# Fitting a minibinder to a heavy metal-associated domain from Ferrovibrio

How do you cover a surface where small nonpolar residues and glycines lie among lysines and glutamates? Nonpolar groups want to be buried, while charges and exposed backbone need partners to replace any water they lose. That was the problem posed by this site on a heavy metal-associated domain-containing protein from Ferrovibrio sp.

Target sequence: MLRIFVQNMTCGGCEKKIREGLSGIAGVEGVTVDRSQKRVHVVGPATEEEVIEIIKALGFSAEVLPARGSD

Starting 92-residue minibinder: SELRRLLREIERAIAENKDFVREFRGGEKGIKEIERLRSLLRRAARRFPRRARRYLRRLGGRDDEEAFIILIVALHLIARAIRRALRREQHQ

Co-folded model of the target and the binder:
């Protein structure tokens, strides 16, 4: 699972745009957006590079976060 | 080459739509731009049929903001594929 911080994700329309854009990438099986924490979680075998490129193409910043928790 | 020309057209279309990505507006301008991008994606389908066809099916005949976003995403990913193909062409 990819965890991405999006500094400039500040509005409800931003969430929809990110969902729609990422759901088009081959290998994306799920997208969760947490607007309060400005985080996007992407499930599936999609490449990190493609996901980051698309988030930036939609006008957002993208910083990959390290894996969290009980691994 | 034909791929280089296609890449330049895709990159230009992406650059010209930066403001529209931020704030899409429907109406005549939006519909015309969506049709332009759809036409470009159809041309890409000649070289990348599986990738382009996937996005064209998802689009259908839509002309709203979601269609515009799908088109921009599809073109970005195809441009990435073209750049990869051109690197291979140079190495022969």
């Amino acid at each position: 699972m990819l965890r991405i911080f999006v500094q400039n994700m500040t509005c409800g329309g931003c969430e929809k745009k990110i969902r729609e854009g990422l759901s088009g990438i081959a290998g994306v099986e799920g997208v969760t957006v947490d607007r309060s924490q400005k985080r996007v979680h992407v499930v599936g075998p999609a490449t990190e590079e493609e996901v980051i490129e698309i988030i930036k193409a939609l006008g957002f910043s993208a910083e990959v976060l390290p894996a969290r928790g009980s691994d | 080459s034909e791929l280089r020309r296609l890449l330049r057209e895709i990159e230009r279309a992406i650059a010209e739509n930066k403001d529209f990505v931020r704030e899409f507006r429907g109406g005549e301008k939006g519909i015309k731009e969506i049709e332009r991008l759809r036409s470009l994606l159809r041309r890409a389908a000649r070289r990348f049929p599986r990738r382009a066809r996937r996005y064209l099916r998802r689009l259908g005949g839509r002309d709203d903001e979601e269609a515009f976003i799908i088109l921009i995403v599809a073109l970005h990913l195809i441009a990435r594929a073209i750049r990869r193909a051109l690197r291979r062409e140079q190495h022969q």

All structures and effects described here came from computer prediction, and none was measured.

In the starting model, the binder's helix 4 lay across target Gly21, Ile25, Ile54, Ala57 and Leu58, with Glu20 near one end and Glu49, Glu50 and Glu53 near the other. Helix 3 met the target around Gly24, and helix 1 met Lys17. Each mutant carried two replacements in the binder and was compared with the running best, initially the starting design.

## Around the target's Glu20 and Gly24

The predicted affinity conferred by Arg58 to Ile with Glu66 to Arg trailed that of the running best. Arg58, on helix 3, had hydrogen-bonded to the backbone of target Glu20, which an isoleucine side chain cannot do. Glu66, on helix 4, had sat against that same glutamate, so reversing its charge looked reasonable. The mutant could not be placed confidently on the target, leaving the cause open.

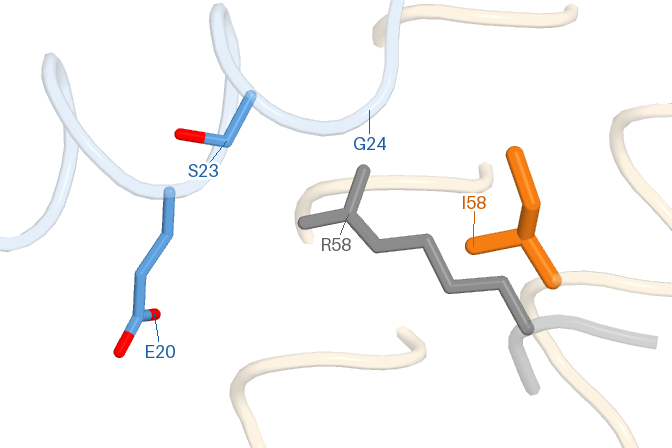
Arg58 to Ile near target Glu20, Ser23 and Gly24, with the old side chain gray, the new one orange and target residues blue. In every panel, a dashed line is a polar contact in that particular model; only those that persist from model to model count as bonds in the text.

Once Arg54 to Glu and Arg58 to Ala were made, the predicted interaction was severely undermined. These helix 3 arginines had hydrogen-bonded to the backbone of target Gly24 and Glu20, respectively, and Arg54 had also rested on Ala26. No reliable complex emerged, plausibly because neither new side chain can donate a hydrogen bond to a carbonyl.

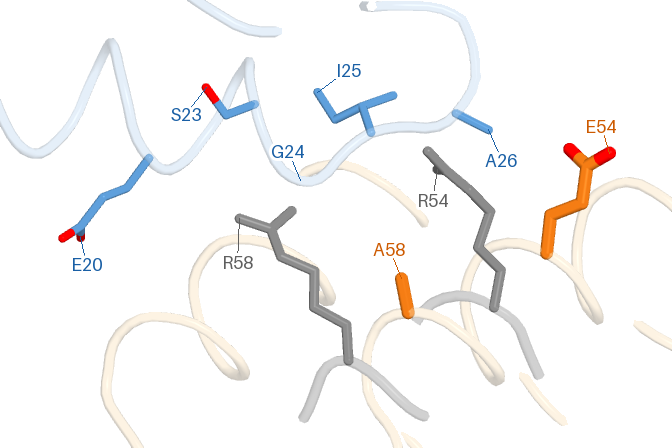
Arg54 to Glu and Arg58 to Ala beside target Glu20, Ser23, Gly24, Ile25 and Ala26.

With Arg58 to Tyr and Ile69 to Val, the binder's modelled hold became much looser. Ile69, on helix 4, had packed against target Lys17, Glu20 and Leu58. Valine offers less surface, and tyrosine lacks arginine's charge and flexibility. Either might have mattered, but the binding arrangement was too uncertain to tell.

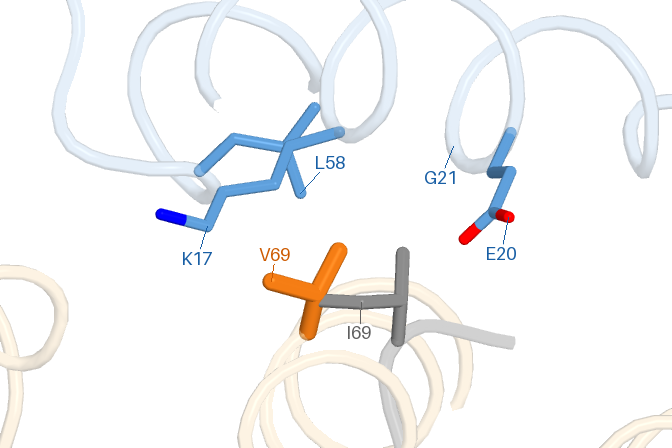
Ile69 to Val among target Lys17, Glu20, Gly21 and Leu58.

The mutant with Arg58 to Lys and Glu66 to Lys roughly paralleled the running best in predicted binding. Lys58 hydrogen-bonded to target Ser23 instead of the Glu20 backbone, while Lys66 turned a repulsion from Glu20 into a salt bridge. A loss and a gain may have cancelled. The starting design remained the running best.

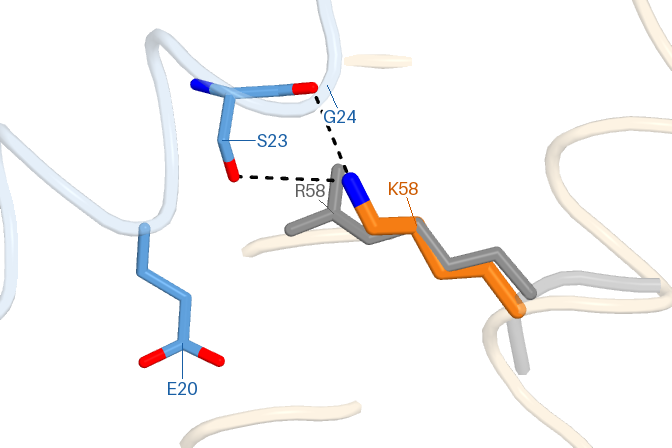
Arg58 to Lys near target Glu20, Ser23 and Gly24.

## The nonpolar patch and its borders

The computed affinity conferred by Val21 to Ser with Leu77 to Ile fell far below that of the running best. Val21, on helix 1, had covered target Leu58, and Leu77, on helix 4, had lain against Ile25, Glu50 and Ile54. The model settled on no convincing complex. Serine gives up nonpolar surface and isoleucine branches closer to the backbone, so both could have spoiled the fit.

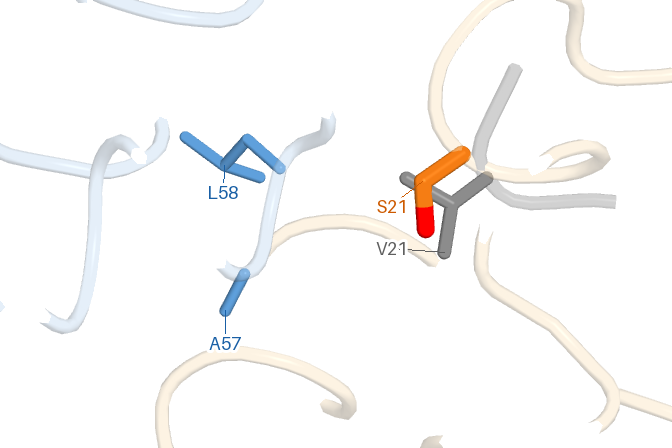
Val21 to Ser beside target Ala57 and Leu58.

After Tyr55 to Gln and Val73 to Met, the modelled interaction was greatly weakened. Tyr55, on helix 3, had rested on target Gly24 and hydrogen-bonded to its backbone. Val73, on helix 4, had fitted against Gly21 and Ile54. Glycine lets a partner approach closely, so the longer methionine may have lacked room, though no trustworthy placement was available to check this.

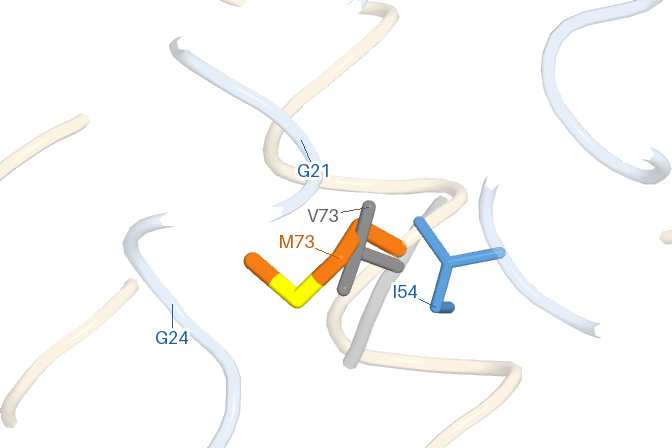
Val73 to Met facing target Gly21, Gly24 and Ile54.

Arg22 to His with Tyr55 to Arg loosened the predicted hold. Arg22, on helix 1, had made a backbone hydrogen bond with target Lys17, and Tyr55 had covered Gly24. Histidine could in principle keep a backbone bond, and arginine is a capable donor. With the mutant's position unresolved, the contacts offered no explanation.

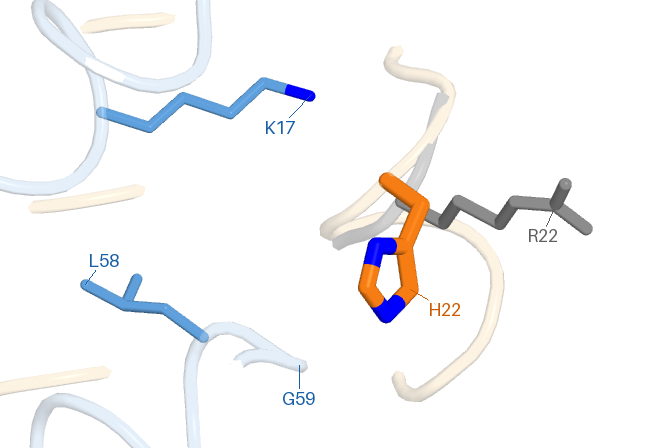
Arg22 to His near target Lys17, Leu58 and Gly59.

The mutant with Val21 to Ile and Ile72 to Tyr outperformed the running best in predicted binding. Ile21 kept the backbone bond with target Lys17 and the packing on Leu58. On helix 4, Ile72 had made no lasting contact, whereas Tyr72 reached target Ala57. The larger side chains probably covered the patch better, even though the binder's Ile69 lost touch with Leu58. Both replacements were carried forward.

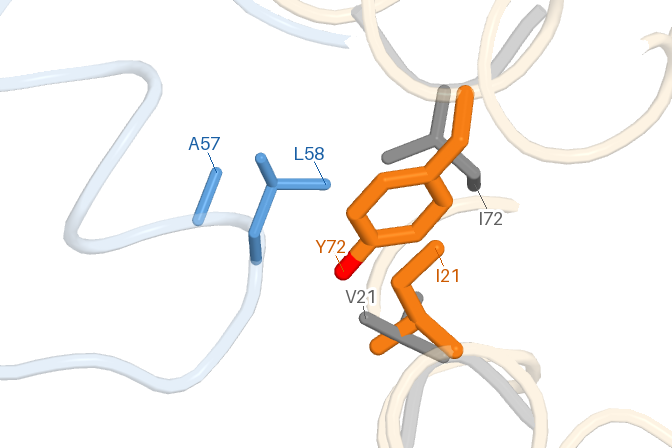
Val21 to Ile and Ile72 to Tyr beside target Ala57 and Leu58.

## The charged ends of helix 4 and their neighbours

The expected affinity conferred by Arg58 to Tyr with Glu66 to Gln trailed that of the new running best. There, Arg58 had hydrogen-bonded to target Ser23, while Tyr58 merely leaned on Gly24. Gln66 stayed against target Glu20 without the repulsion. Packing also shifted: the binder's Val73, for example, traded Gly21 for Leu58. Removing the charge clash apparently did not make up for the other changes.

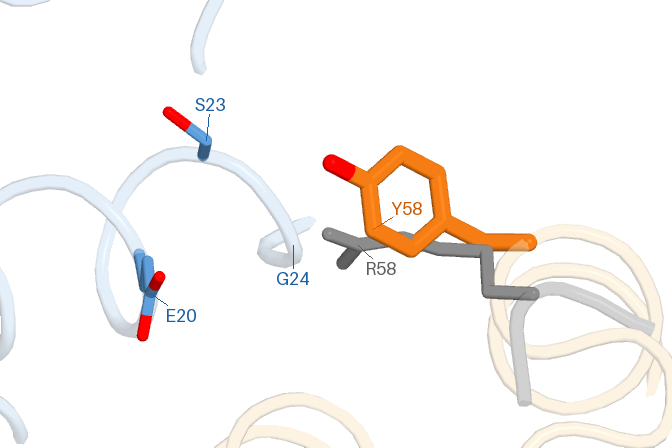
Arg58 to Tyr near target Glu20, Ser23 and Gly24.

Once Asp63 to Ser and Glu66 to Asp were made, the predicted interaction was strengthened. Position 63, in a loop, had no steady target contact either way. The shorter Asp66 remained near target Glu20 but stopped packing against it and formed a salt bridge with Lys16. The binder's Arg62, also in the loop, now paired with Glu20. Better charge matching was a likely reason, although neither replacement was tested alone. This became the running best.

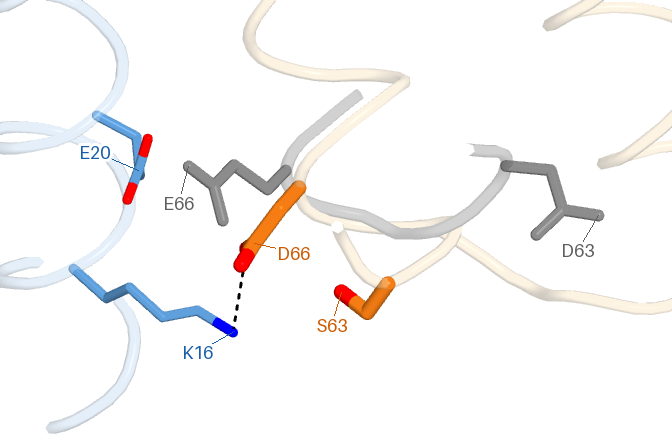
Glu66 to Asp and Asp63 to Ser, with target Lys16 and Glu20.

For Ile69 to Asp with Arg80 to Asn, the computed hold was far looser. Ile69 had packed on target Lys17 and Glu20, and Arg80, further along helix 4, had formed salt bridges with Glu49, Glu50 and Glu53. No dependable complex was found. Chemically, the pair put an acid beside Glu20 and withdrew a positive charge from an acidic cluster.

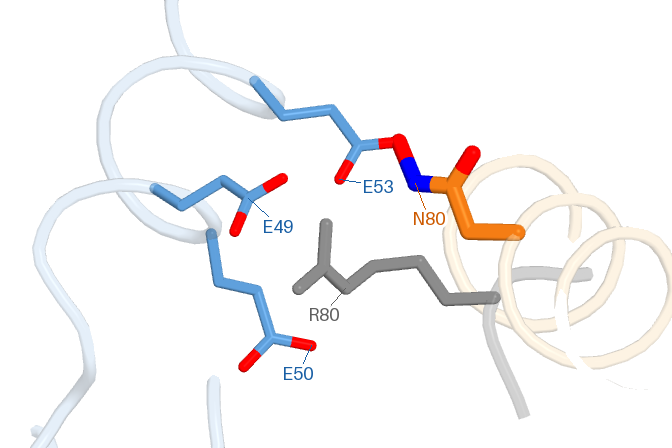
Arg80 to Asn facing target Glu49, Glu50 and Glu53.

The mutant with Arg62 to Ala and Leu77 to Gly underperformed the running best in modelled binding. Ala62 gave up the salt bridge to target Glu20. Gly77 only grazed Glu50, where leucine had covered Ile25 and Ile54, and glycine also tends to destabilize helices. The binder's Tyr55 gained packing on Gly24, apparently too little to compensate.

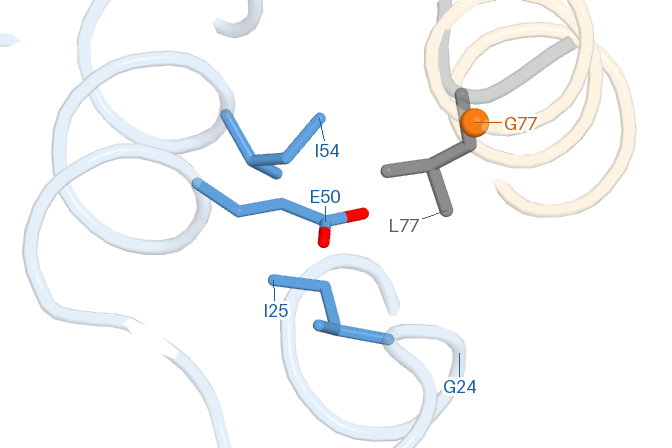
Leu77 to Gly near target Gly24, Ile25, Glu50 and Ile54.

The predicted affinity conferred by Arg58 to Glu with Arg80 to Ile was below that of the running best. Arg58 had by then engaged both the backbone and the charge of target Glu20 and rested on Ser23, whereas Glu58 hardly reached Gly24. Ile80 still packed on Glu50 and Glu53 but could form no salt bridges. The binder's Arg84 picked up Glu49, while Ile69 lost Lys17. Removing positive charge from both acidic regions probably accounted for the decline.

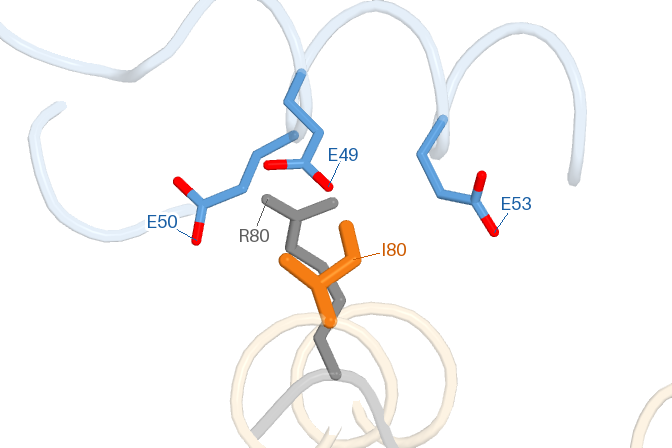
Arg80 to Ile beside target Glu49, Glu50 and Glu53.

## The Gly24 rim, Lys17 and the periphery

With Arg54 to Met and Ile69 to Tyr in place, the modelled interaction was badly undermined. Arg54 had only brushed target Ala26, and Met54 did no more at Gly24. Tyr69 packed on Lys17 and hydrogen-bonded to it but left Glu20, and the binder's Arg58 came off Ser23. The ring may have been too bulky, though these modest contact changes did not fully explain so large a drop.

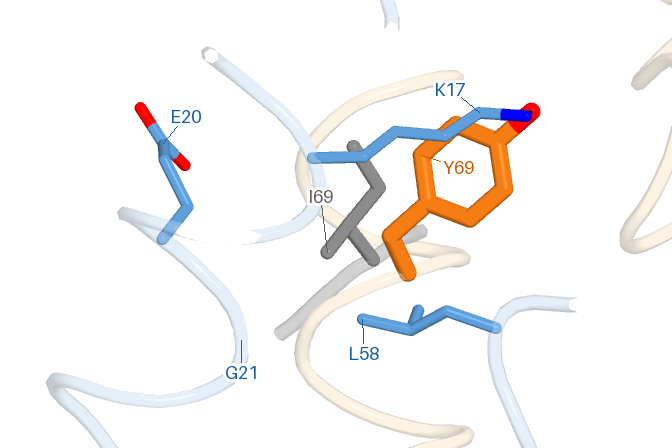
Ile69 to Tyr among target Lys17, Glu20, Gly21 and Leu58.

Tyr55 to Asn with Leu86 to Ile tightened the predicted hold. Tyr55 had by then been only skimming target Gly24, whereas Asn55 packed on it and hydrogen-bonded to its backbone. The neighbouring Arg54 gained bonds to the backbone of target Ser23 and Ile25 and settled on Ala26, although Arg80 lost its bridge to Glu50. Position 86, on helix 4, stayed clear of the target. A compact amide may have let helix 3 sit closer. Both replacements entered the running best.

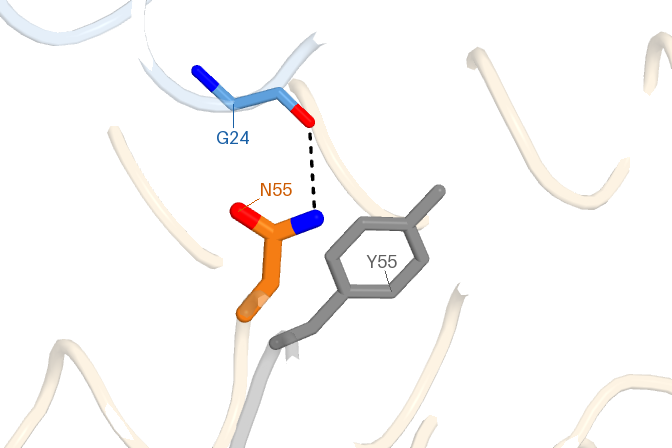
Tyr55 to Asn beside target Gly24.

The mutant with Asn55 to Phe and Arg84 to Phe underperformed the running best in computed binding. Phe55 still lay on target Gly24 but could not supply the hydrogen bond, consistent with this spot favoring a donor. Position 84 had no steady contact in either form, though losing its charge near the target's glutamates might also have counted.

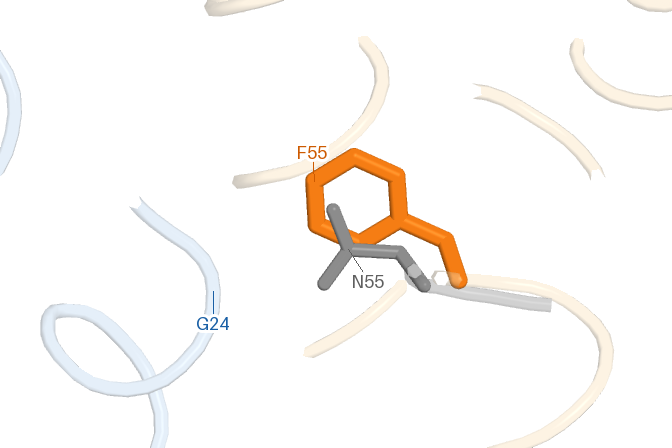
Asn55 to Phe beside target Gly24.

The expected affinity conferred by Glu16 to Ala with Asp19 to Glu about equalled that of the running best. Neither of these helix 1 positions held a target contact before or after, which fitted the lack of effect. The pair was not kept.

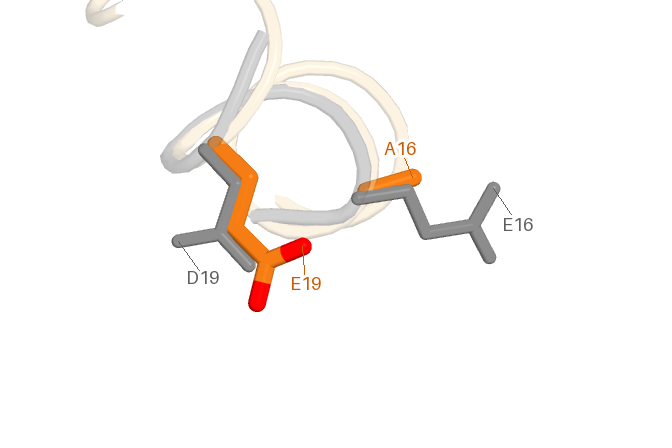
Glu16 to Ala and Asp19 to Glu, with no target residue near enough to draw.

Once Arg22 to Gln and Arg62 to His were made, the predicted interaction was weakened. Gln22 hydrogen-bonded to the backbone of target Leu58 in place of the earlier bond with Lys17. His62, shorter than arginine and mostly neutral, made only glancing contact with target Glu20. The lost salt bridge may have contributed, as may the loss of the binder's Arg54 bond to Gly24.

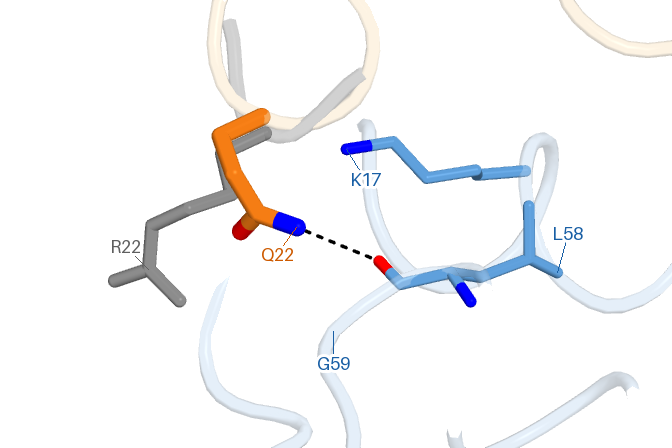
Arg22 to Gln near target Lys17, Leu58 and Gly59.

## What this surface asks of a binder

The best design combined Val21 to Ile, Tyr55 to Asn, Asp63 to Ser, Glu66 to Asp, Ile72 to Tyr and Leu86 to Ile. Its predicted binding was far better than the starting design's, and its interface was modelled with confidence.

Final sequence: SELRRLLREIERAIAENKDFIREFRGGEKGIKEIERLRSLLRRAARRFPRRARRNLRRLGGRSDEDAFIILYVALHLIARAIRRAIRREQHQ

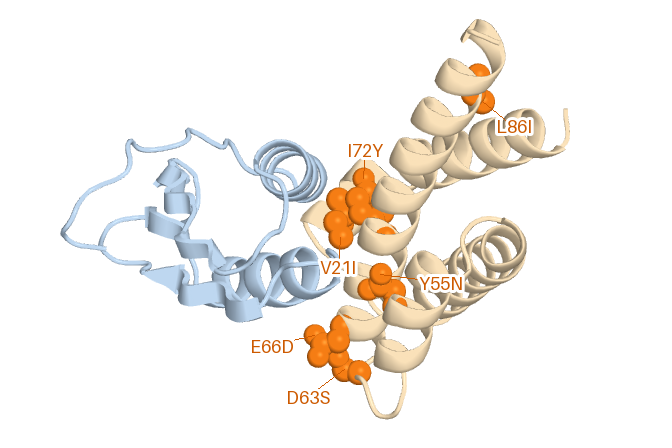
The final complex, with the target pale blue, the binder pale orange and side chains that differ from the start as orange spheres.

Because replacements came in pairs, the preferences at individual positions remained inferences. In the centre, the predictions favored closely fitted nonpolar side chains: the binder's Ile21 on target Leu58, Ile69 along Lys17 and Glu20, Val73 on Gly21, Ile54 and Leu58, and Leu77 on Ile25 and Ile54. The rings of Tyr72 and His76 covered target Ala57.

At the rim, they favored hydrogen-bond donors for the target backbone from Ser23 to Ile25, supplied by the binder's Arg54 and compact Asn55, with Arg22 keeping its backbone bond to target Lys17. They also favored matched charges: Arg58 and Arg62 for target Glu20, Arg80 for Glu49 and Glu53, and Glu65 and the short Asp66 for Lys16.

The predictions argued against stripping positive charge from binder positions 58, 62 and 80, altering the size or shape of the side chains at 69, 73 and 77, or putting a purely nonpolar side chain where the target's Gly24 backbone could take a hydrogen bond.